Biochemist: What sequences are we starting from?

Structural biologist: The target is a Leptospira DUF4325 domain-containing protein, possibly just one domain of it: MTFKIFDHIGKSGLDSDKAVRFINEVVVPNSITSEEKIVLDFFGIHNVNSSFVNALFLNLFVKFGSEIVSNRLKVINCRSNIADIVEAGIDYSFERSKELIAT

The starting design is a 78-residue minibinder: SLFDKDGNTLLLLLVKRDDKDPDYPTFTFKLVTIPIKNASLEEIRKNLEAAFAEAEKGKAKVFPAGATVEKILEEVAQ

This is the structural model for those sequences.
Amino acid sequence: MTFKIFDHIGKSGLDSDKAVRFINEVVVPNSITSEEKIVLDFFGIHNVNSSFVNALFLNLFVKFGSEIVSNRLKVINCRSNIADIVEAGIDYSFERSKELIAT
Amino acid sequence: SLFDKDGNTLLLLLVKRDDKDPDYPTFTFKLVTIPIKNASLEEIRKNLEAAFAEAEKGKAKVFPAGATVEKILEEVAQ
């Protein structure tokens, strides 16, 4: 299932609370009982900060677990200017989620 | 943390950035699991080397960032 982030966030991902709500209220309800790919579509997103990206991916990994997310997750249409921030957020969230799930 | 919940398995994430359209990269992921429980350090090293070789062949990055075979083995040996 493809989730167009622009439809929920607009062109600028700067608010970590909006990232958390997007994952918990849109992605999780439509994906938690499915085996389909989770496709996060960044088309139309011109700017992000690390707080938004970290909150987005951390909540995704925590809710689905690292194995399920890695086998189902695809990230598409990242503009080149945000790609490194998105990649760093995935790295942080992968490592951090294992600490939070360990309890 | 490098390990699953129980400490029985190493978890590494291979992240590939596909730049066929350089203005709109795509990311794909592969989880690599390496057994620790009942495995020798030699077996763990062999599996780690295979995972890093796969990442290099596929031009993927290994997460957590900065992870190397030797750093991981030092942590496992504790």

Biochemist: Where do they meet?

Structural biologist: The binder's second strand pairs with the target's strand at V75, and binder F27 and F29 cover a hydrophobic patch formed by target L73, V75, C78, A83 and I90. Nearby target helices present acidic D84, E87, D91 and E95, along with F94 and K98. These structures and the effects of every mutation are computed, not measured.

Biochemist: What does L11Q do to the binder?

Structural biologist: It is predicted to boost binding greatly. Leucine in the first strand packs against target K98 and hydrogen-bonds to it through the backbone. Glutamine keeps the packing and bonds through its side chain, plausibly a better match for a charged neighbor. Although binder S1 loses its bond to K98, this becomes the working design.

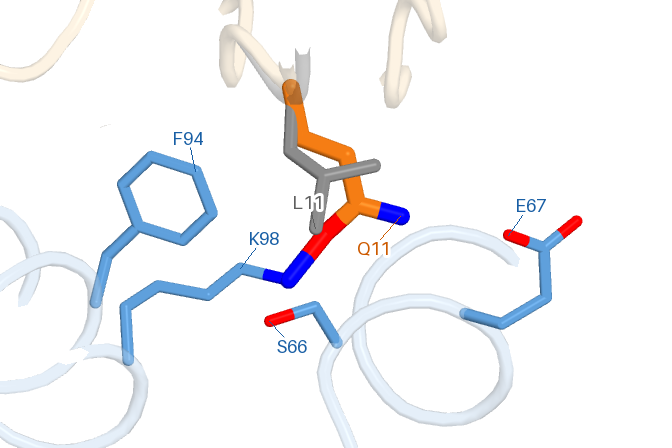
L11Q near target F94 and K98, with the old side chain gray, the new one orange and target residues blue. Each close-up shows one of several predicted models, with close polar atoms joined by dashes; the text follows the consensus of the predictions, so the two can differ.

Biochemist: And P64V?

Structural biologist: Predicted binding is much weaker. The loop proline rests against target F94 and E95, whereas valine only grazes F94. Binder A65 also loses its backbone hydrogen bond to target D91, suggesting that proline's rigid ring positions the loop. We keep proline.

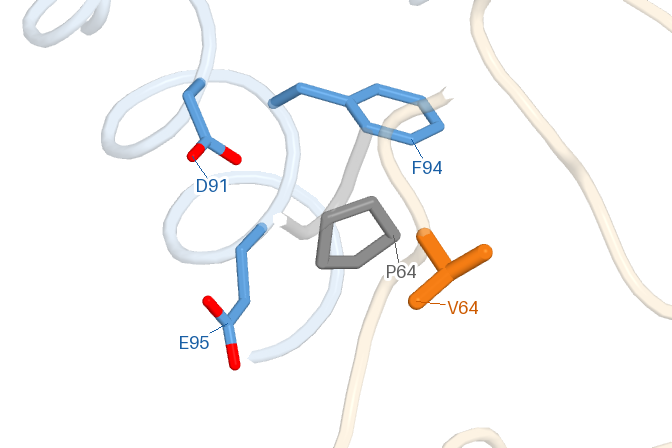
P64V beside target D91, F94 and E95.

Biochemist: What about F29Y?

Structural biologist: That is predicted to diminish binding sharply. Phenylalanine nestles among target S70, L73, V75 and I90; tyrosine gives no reliable bound arrangement. This largely nonpolar patch may have no room or partner for a hydroxyl.

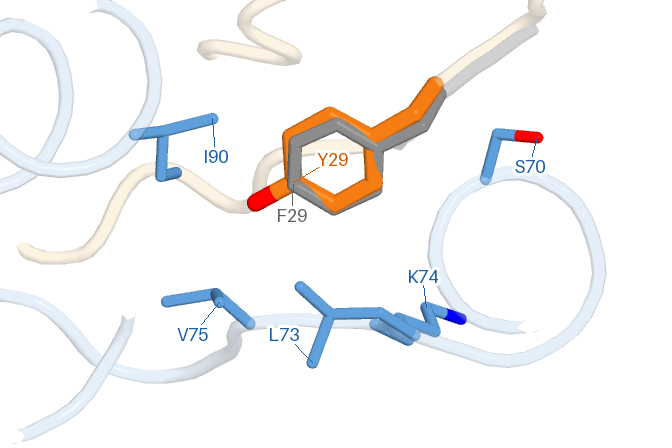
F29Y with target S70, L73, V75 and I90.

Biochemist: How does K5P/L12F/F29L/L31K fare?

Structural biologist: It is predicted to bind more weakly. Binder L29 no longer reaches target V75, while K31 gives up packing on target F94 and forms a salt bridge with target E67. Binder P5 leans on target A102, and F12 remains peripheral. Reduced hydrophobic coverage could explain the loss, but no mutation is isolated.

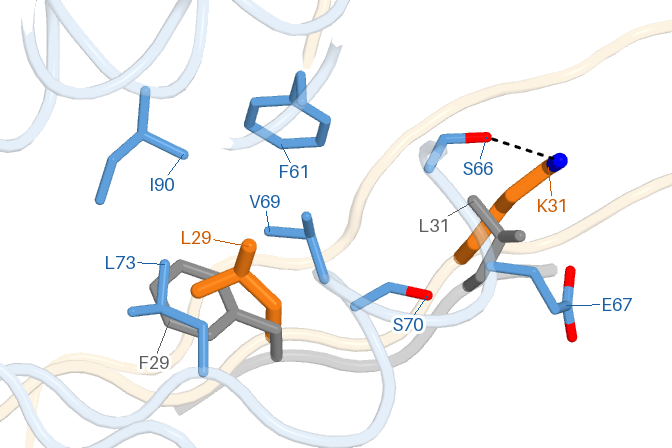
F29L and L31K near target S66, E67, L73 and I90.

Biochemist: And K5E/D23N/P64I/A65P?

Structural biologist: Binding is predicted to fall steeply, and no dependable complex emerges. Binder K5 and D23 have only marginal contacts to lose. However, P64's packing is at stake, and proline at 65 lacks the backbone NH that could bond to target D91, so that loop is a reasonable suspect.

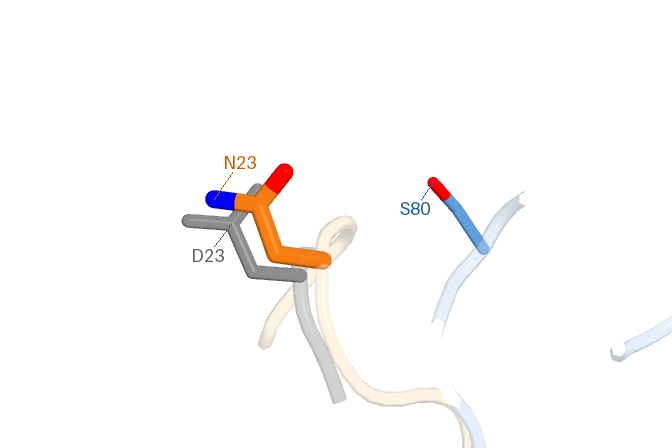
D23N beside target S80.

Biochemist: What does K5V do alone?

Structural biologist: It is predicted to diminish binding greatly. The loop lysine just brushes target A102, and valine makes no lasting contact. Further away, binder L31 loses target S66 and E67, while binder F29 trades target S70 for V69. The effect may be indirect, since the local contacts hardly explain it.

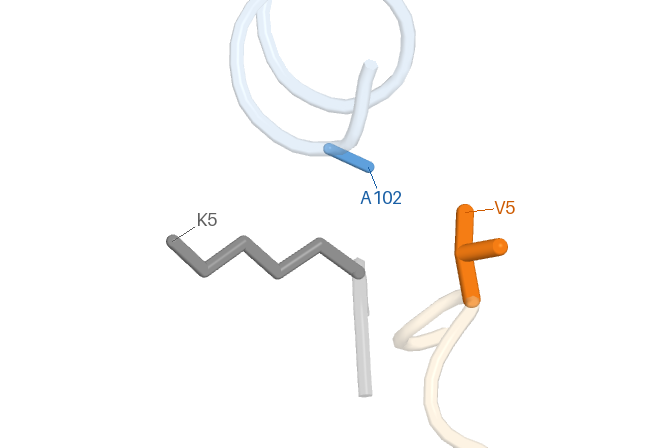
K5V near target A102, with the old binder overlaid on the new pose.

Biochemist: And F29K?

Structural biologist: The design is predicted to bind far more weakly. The ring's contacts with target L73, V75 and I90 give way to an uncertain placement of the binder. Burying a charge among those side chains is probably costly.

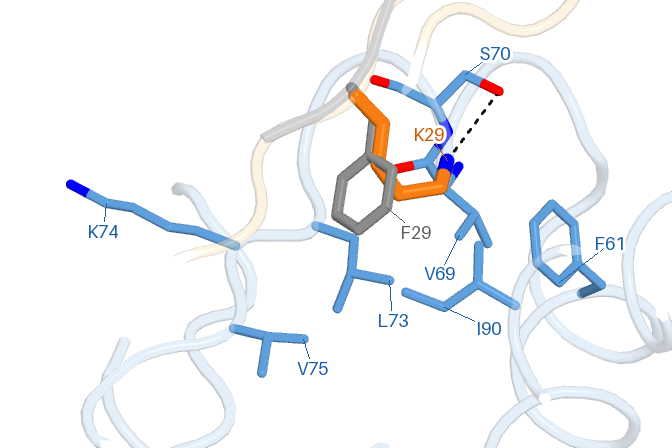
F29K with target L73, V75 and I90.

Biochemist: What happens with T26N/F27Y/P64I/A65L?

Structural biologist: Together they are predicted to diminish binding. Binder N26 bonds to the backbone of target N77 but leaves K74. Binder Y27 keeps the strand pairing and bonds to target E87, but leaves A83. In the binder's loop, I64 disengages, and L65 replaces the backbone bond to target D91 with packing. The new contacts apparently fail to offset these losses, so the working design still carries only L11Q.

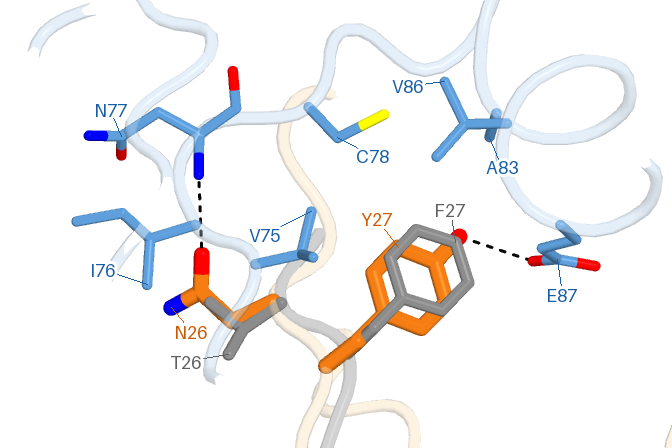
F27Y and T26N near target V75, N77, A83 and E87.

Biochemist: How about P64Y?

Structural biologist: It is predicted to bind much more weakly. Despite its size, tyrosine does not maintain proline's contacts with target F94 and E95. As with valine, the bond from binder A65 to target D91 disappears, again pointing to loop shape.

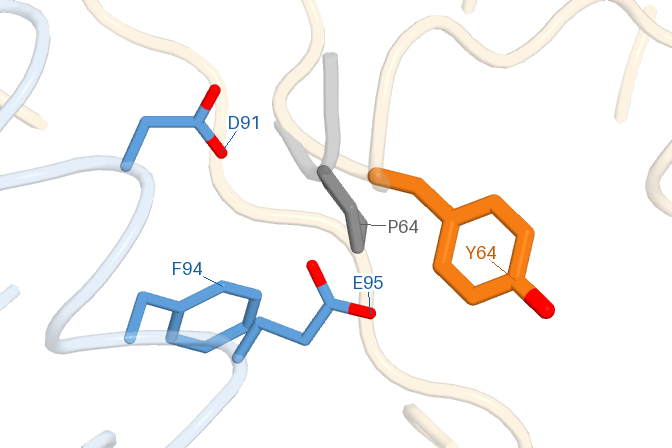
P64Y beside target D91, F94 and E95.

Biochemist: And T26S/A67E?

Structural biologist: This pair is predicted to boost binding, and both join the working design. Serine in the second strand keeps threonine's contact with target I76 but drops K74, and binder P25 gains packing on target A83. Binder position 67 makes no stable contact before or after, so the reason for the gain is unclear.

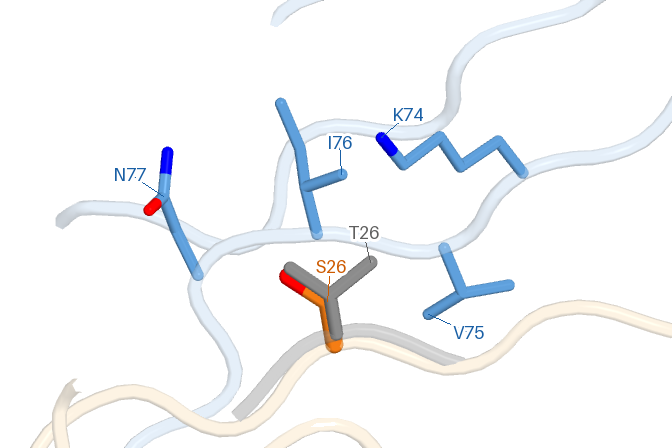
T26S beside target K74 and I76.

Biochemist: What comes of K5L/L13I/D23L/L31I?

Structural biologist: Predicted binding drops a long way, and the binder shifts. Its I31 touches target S70 instead of S66, E67 and F94, its L5 leaves target A102, and its Q11 loses target K98. Binder I13 and L23 retain their predecessors' contacts. The two new β-branched residues may alter how the sheet sits, though this step cannot separate them from the loop changes.

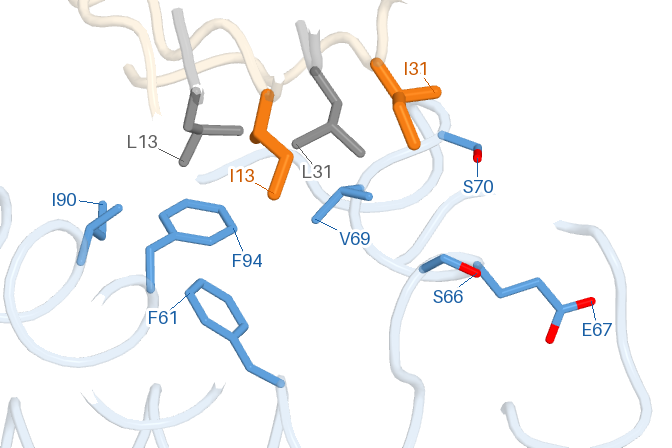
L31I and L13I near target S66, E67, S70 and F94.

Biochemist: And F63A?

Structural biologist: Predicted binding is essentially unchanged. The third-strand phenylalanine lies against target E87, I90 and D91, while alanine reaches only D91. The ring seems dispensable on this mostly acidic surface, but with no gain, the working design stays as it is.

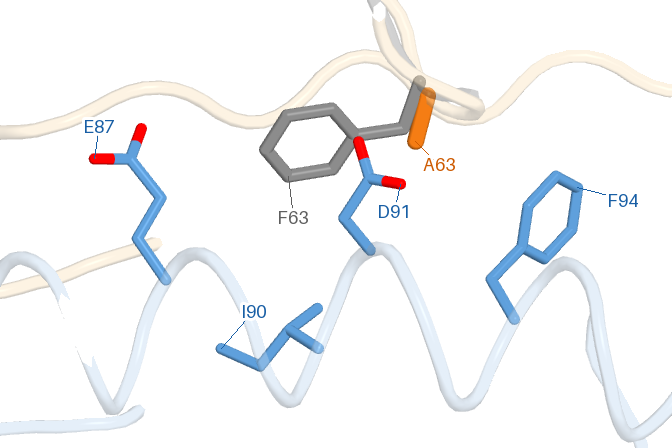
F63A beside target E87, I90 and D91.

Biochemist: What about T9E/T33R/F63S/A65Y?

Structural biologist: That design is predicted to bind more tightly. Binder R33 makes a salt bridge to target E67, where threonine has no contact. Binder S63 replaces ring packing with a hydrogen bond to target D91. Binder Y65 keeps the backbone bond to D91, packs on it and target E87, and hydrogen-bonds to E87. Binder E9 stays clear of the interface, and Q11 loses its side-chain bond to target K98, but S1 gains backbone bonds to target E95, K98 and E99. Supplying donors to acidic residues probably helps, though the credit belongs to the set. All four are carried forward.

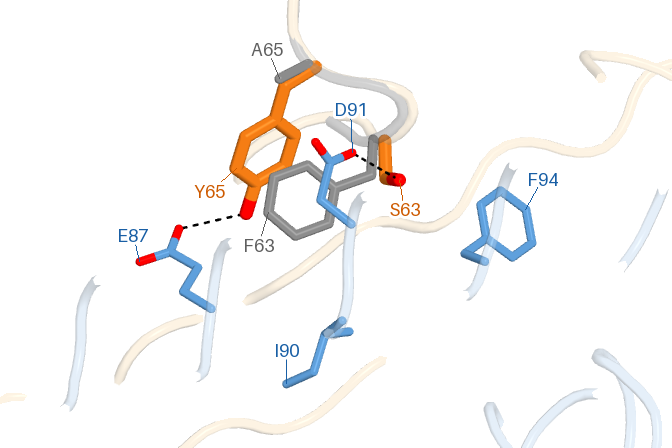
F63S and A65Y beside target E87, I90 and D91.

Biochemist: And L2R/K5F/Q11W/Y24W?

Structural biologist: Those are predicted to diminish binding. Binder R2 gains a backbone bond to target K98, W11 adds packing on target S66, and W24 adds target C78. Yet binder F5 loses the lysine's contacts with target I101 and A102, and binder Y65 loses its bond to target E87. The extra bulk may disturb contacts worth more than those it creates.

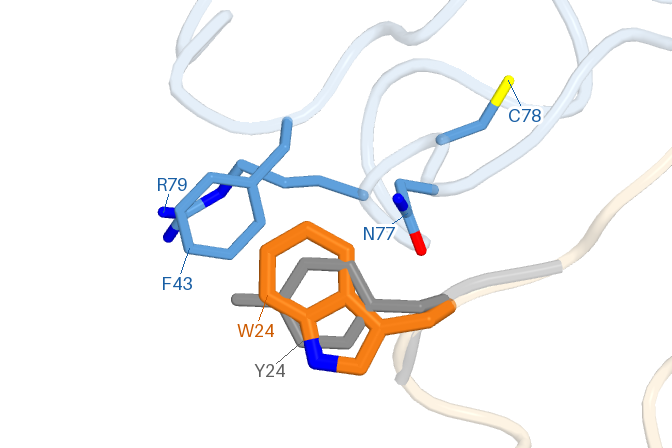
Y24W with target F43, N77, C78 and R79.

Biochemist: What does L12W do?

Structural biologist: A large loss of binding is predicted. Both leucine and tryptophan only skim target F94, but binder S1 loses its bonds to target E95 and E99, and binder S63 loses target D91. Perhaps the large ring disrupts the binder's own packing.

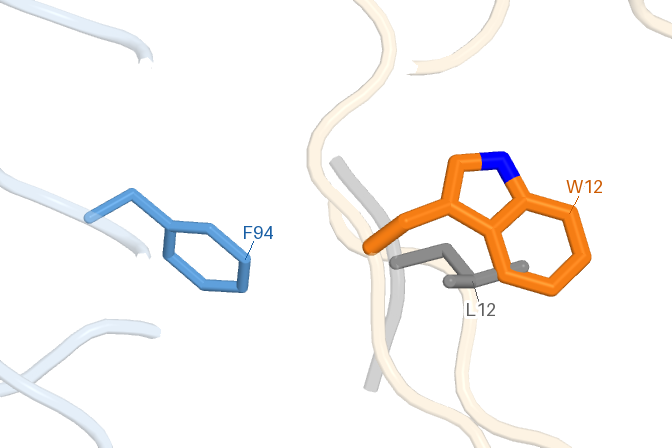
L12W near target F94.

Biochemist: And S1V/K5N/T28I/L31Q?

Structural biologist: It is predicted to bind far more weakly. Binder V1 loses serine's whole network, N5 loosens from target I101 and A102, and I28 loses a faint contact with target K74. Binder Q31 meets target S70 instead of S66, E67 and F94. Every replacement of binder L31 loses F94, though always alongside other mutations.

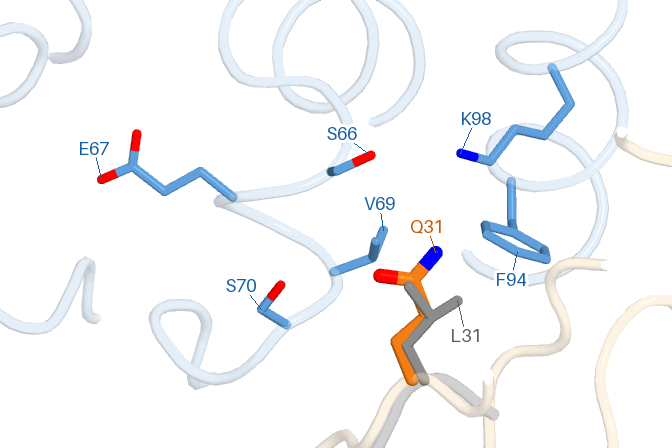
L31Q near target S66, E67, S70 and F94.

Biochemist: How does F27N/S63I/P64M/Y65N turn out?

Structural biologist: It is predicted to diminish binding severely. Binder N27 forms hydrogen bonds with target N77, C78 and S80, but abandons the V75 pairing and most of the ring's packing. Binder positions 63 to 65 lose their hold on target E87, D91 and E95. Either loss could account for the result.

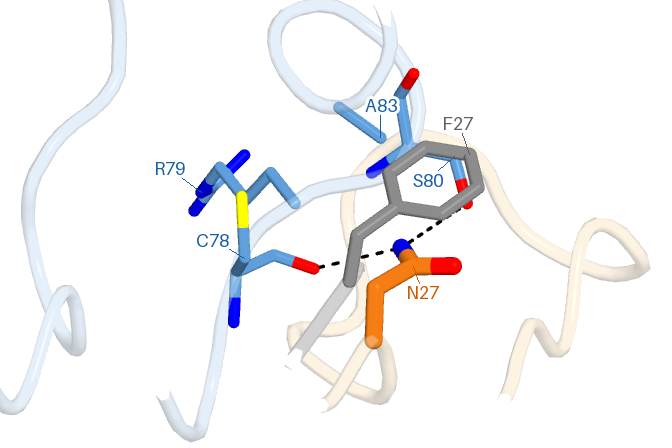
F27N near target C78, S80 and A83, with the old binder overlaid on the new pose.

Biochemist: And S1E/F3W/P64R/Y65E?

Structural biologist: Predicted binding is again much weaker. Binder E1 loses serine's backbone bonds, and W3 loses a slight contact with target K98. Binder R64 still packs on target E95, but E65 replaces tyrosine's hydrogen bonds with a negative charge beside target D91. Repulsion likely contributes.

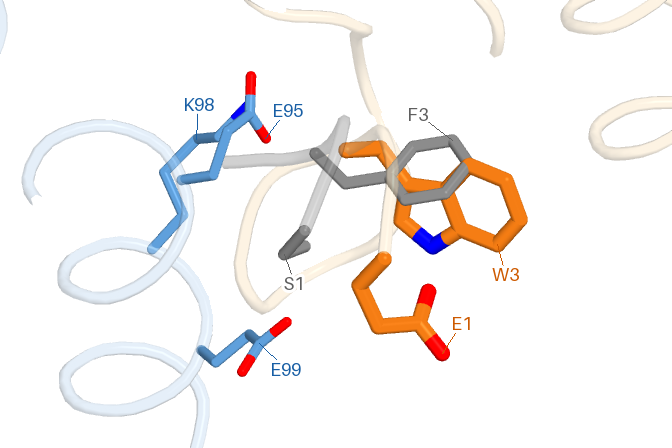
S1E and F3W near target E95, K98 and E99.

Biochemist: Which design is best overall?

Structural biologist: The one carrying T9E/L11Q/T26S/T33R/F63S/A65Y/A67E, which has a confidently modelled interface and is predicted to bind far more tightly than the start: SLFDKDGNELQLLLVKRDDKDPDYPSFTFKLVRIPIKNASLEEIRKNLEAAFAEAEKGKAKVSPYGETVEKILEEVAQ

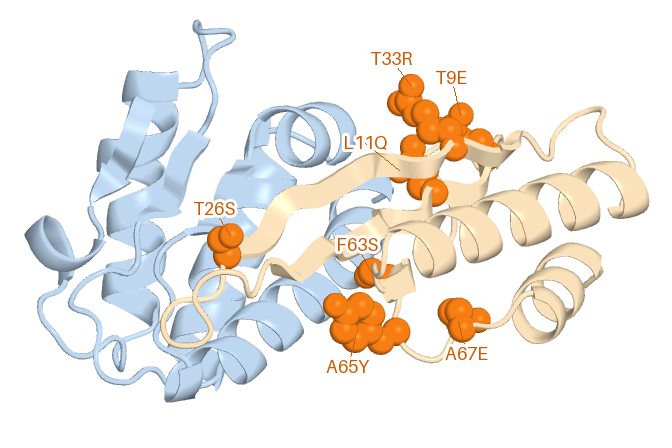
The final complex, with the target pale blue, the binder pale orange and side chains that differ from the start as orange spheres.

Biochemist: So what does this target want from a binder?

Structural biologist: The predictions favor a strand paired with target V75, with phenylalanines at binder 27 and 29 covering the hydrophobic patch and leucine at 31 reaching target F94. The evidence is firmest at 29, where a hydroxyl or a positive charge is very costly.

Around that center, they favor positive charges and hydrogen-bond donors facing the target's acids: binder R17 and K61 at target E87, binder R33 at target E67, and binder S63 and Y65 at target D91. Binder P64 appears to shape its loop, while binder S1, K5 and Q11 engage the target's last helix, with glutamine preferred to leucine beside target K98.

They argue against replacing that proline or K5, putting tryptophan at binder 12, or placing an acid near target D91. Even positions with little direct contact can matter, and extra packing is no guarantee of tighter predicted binding.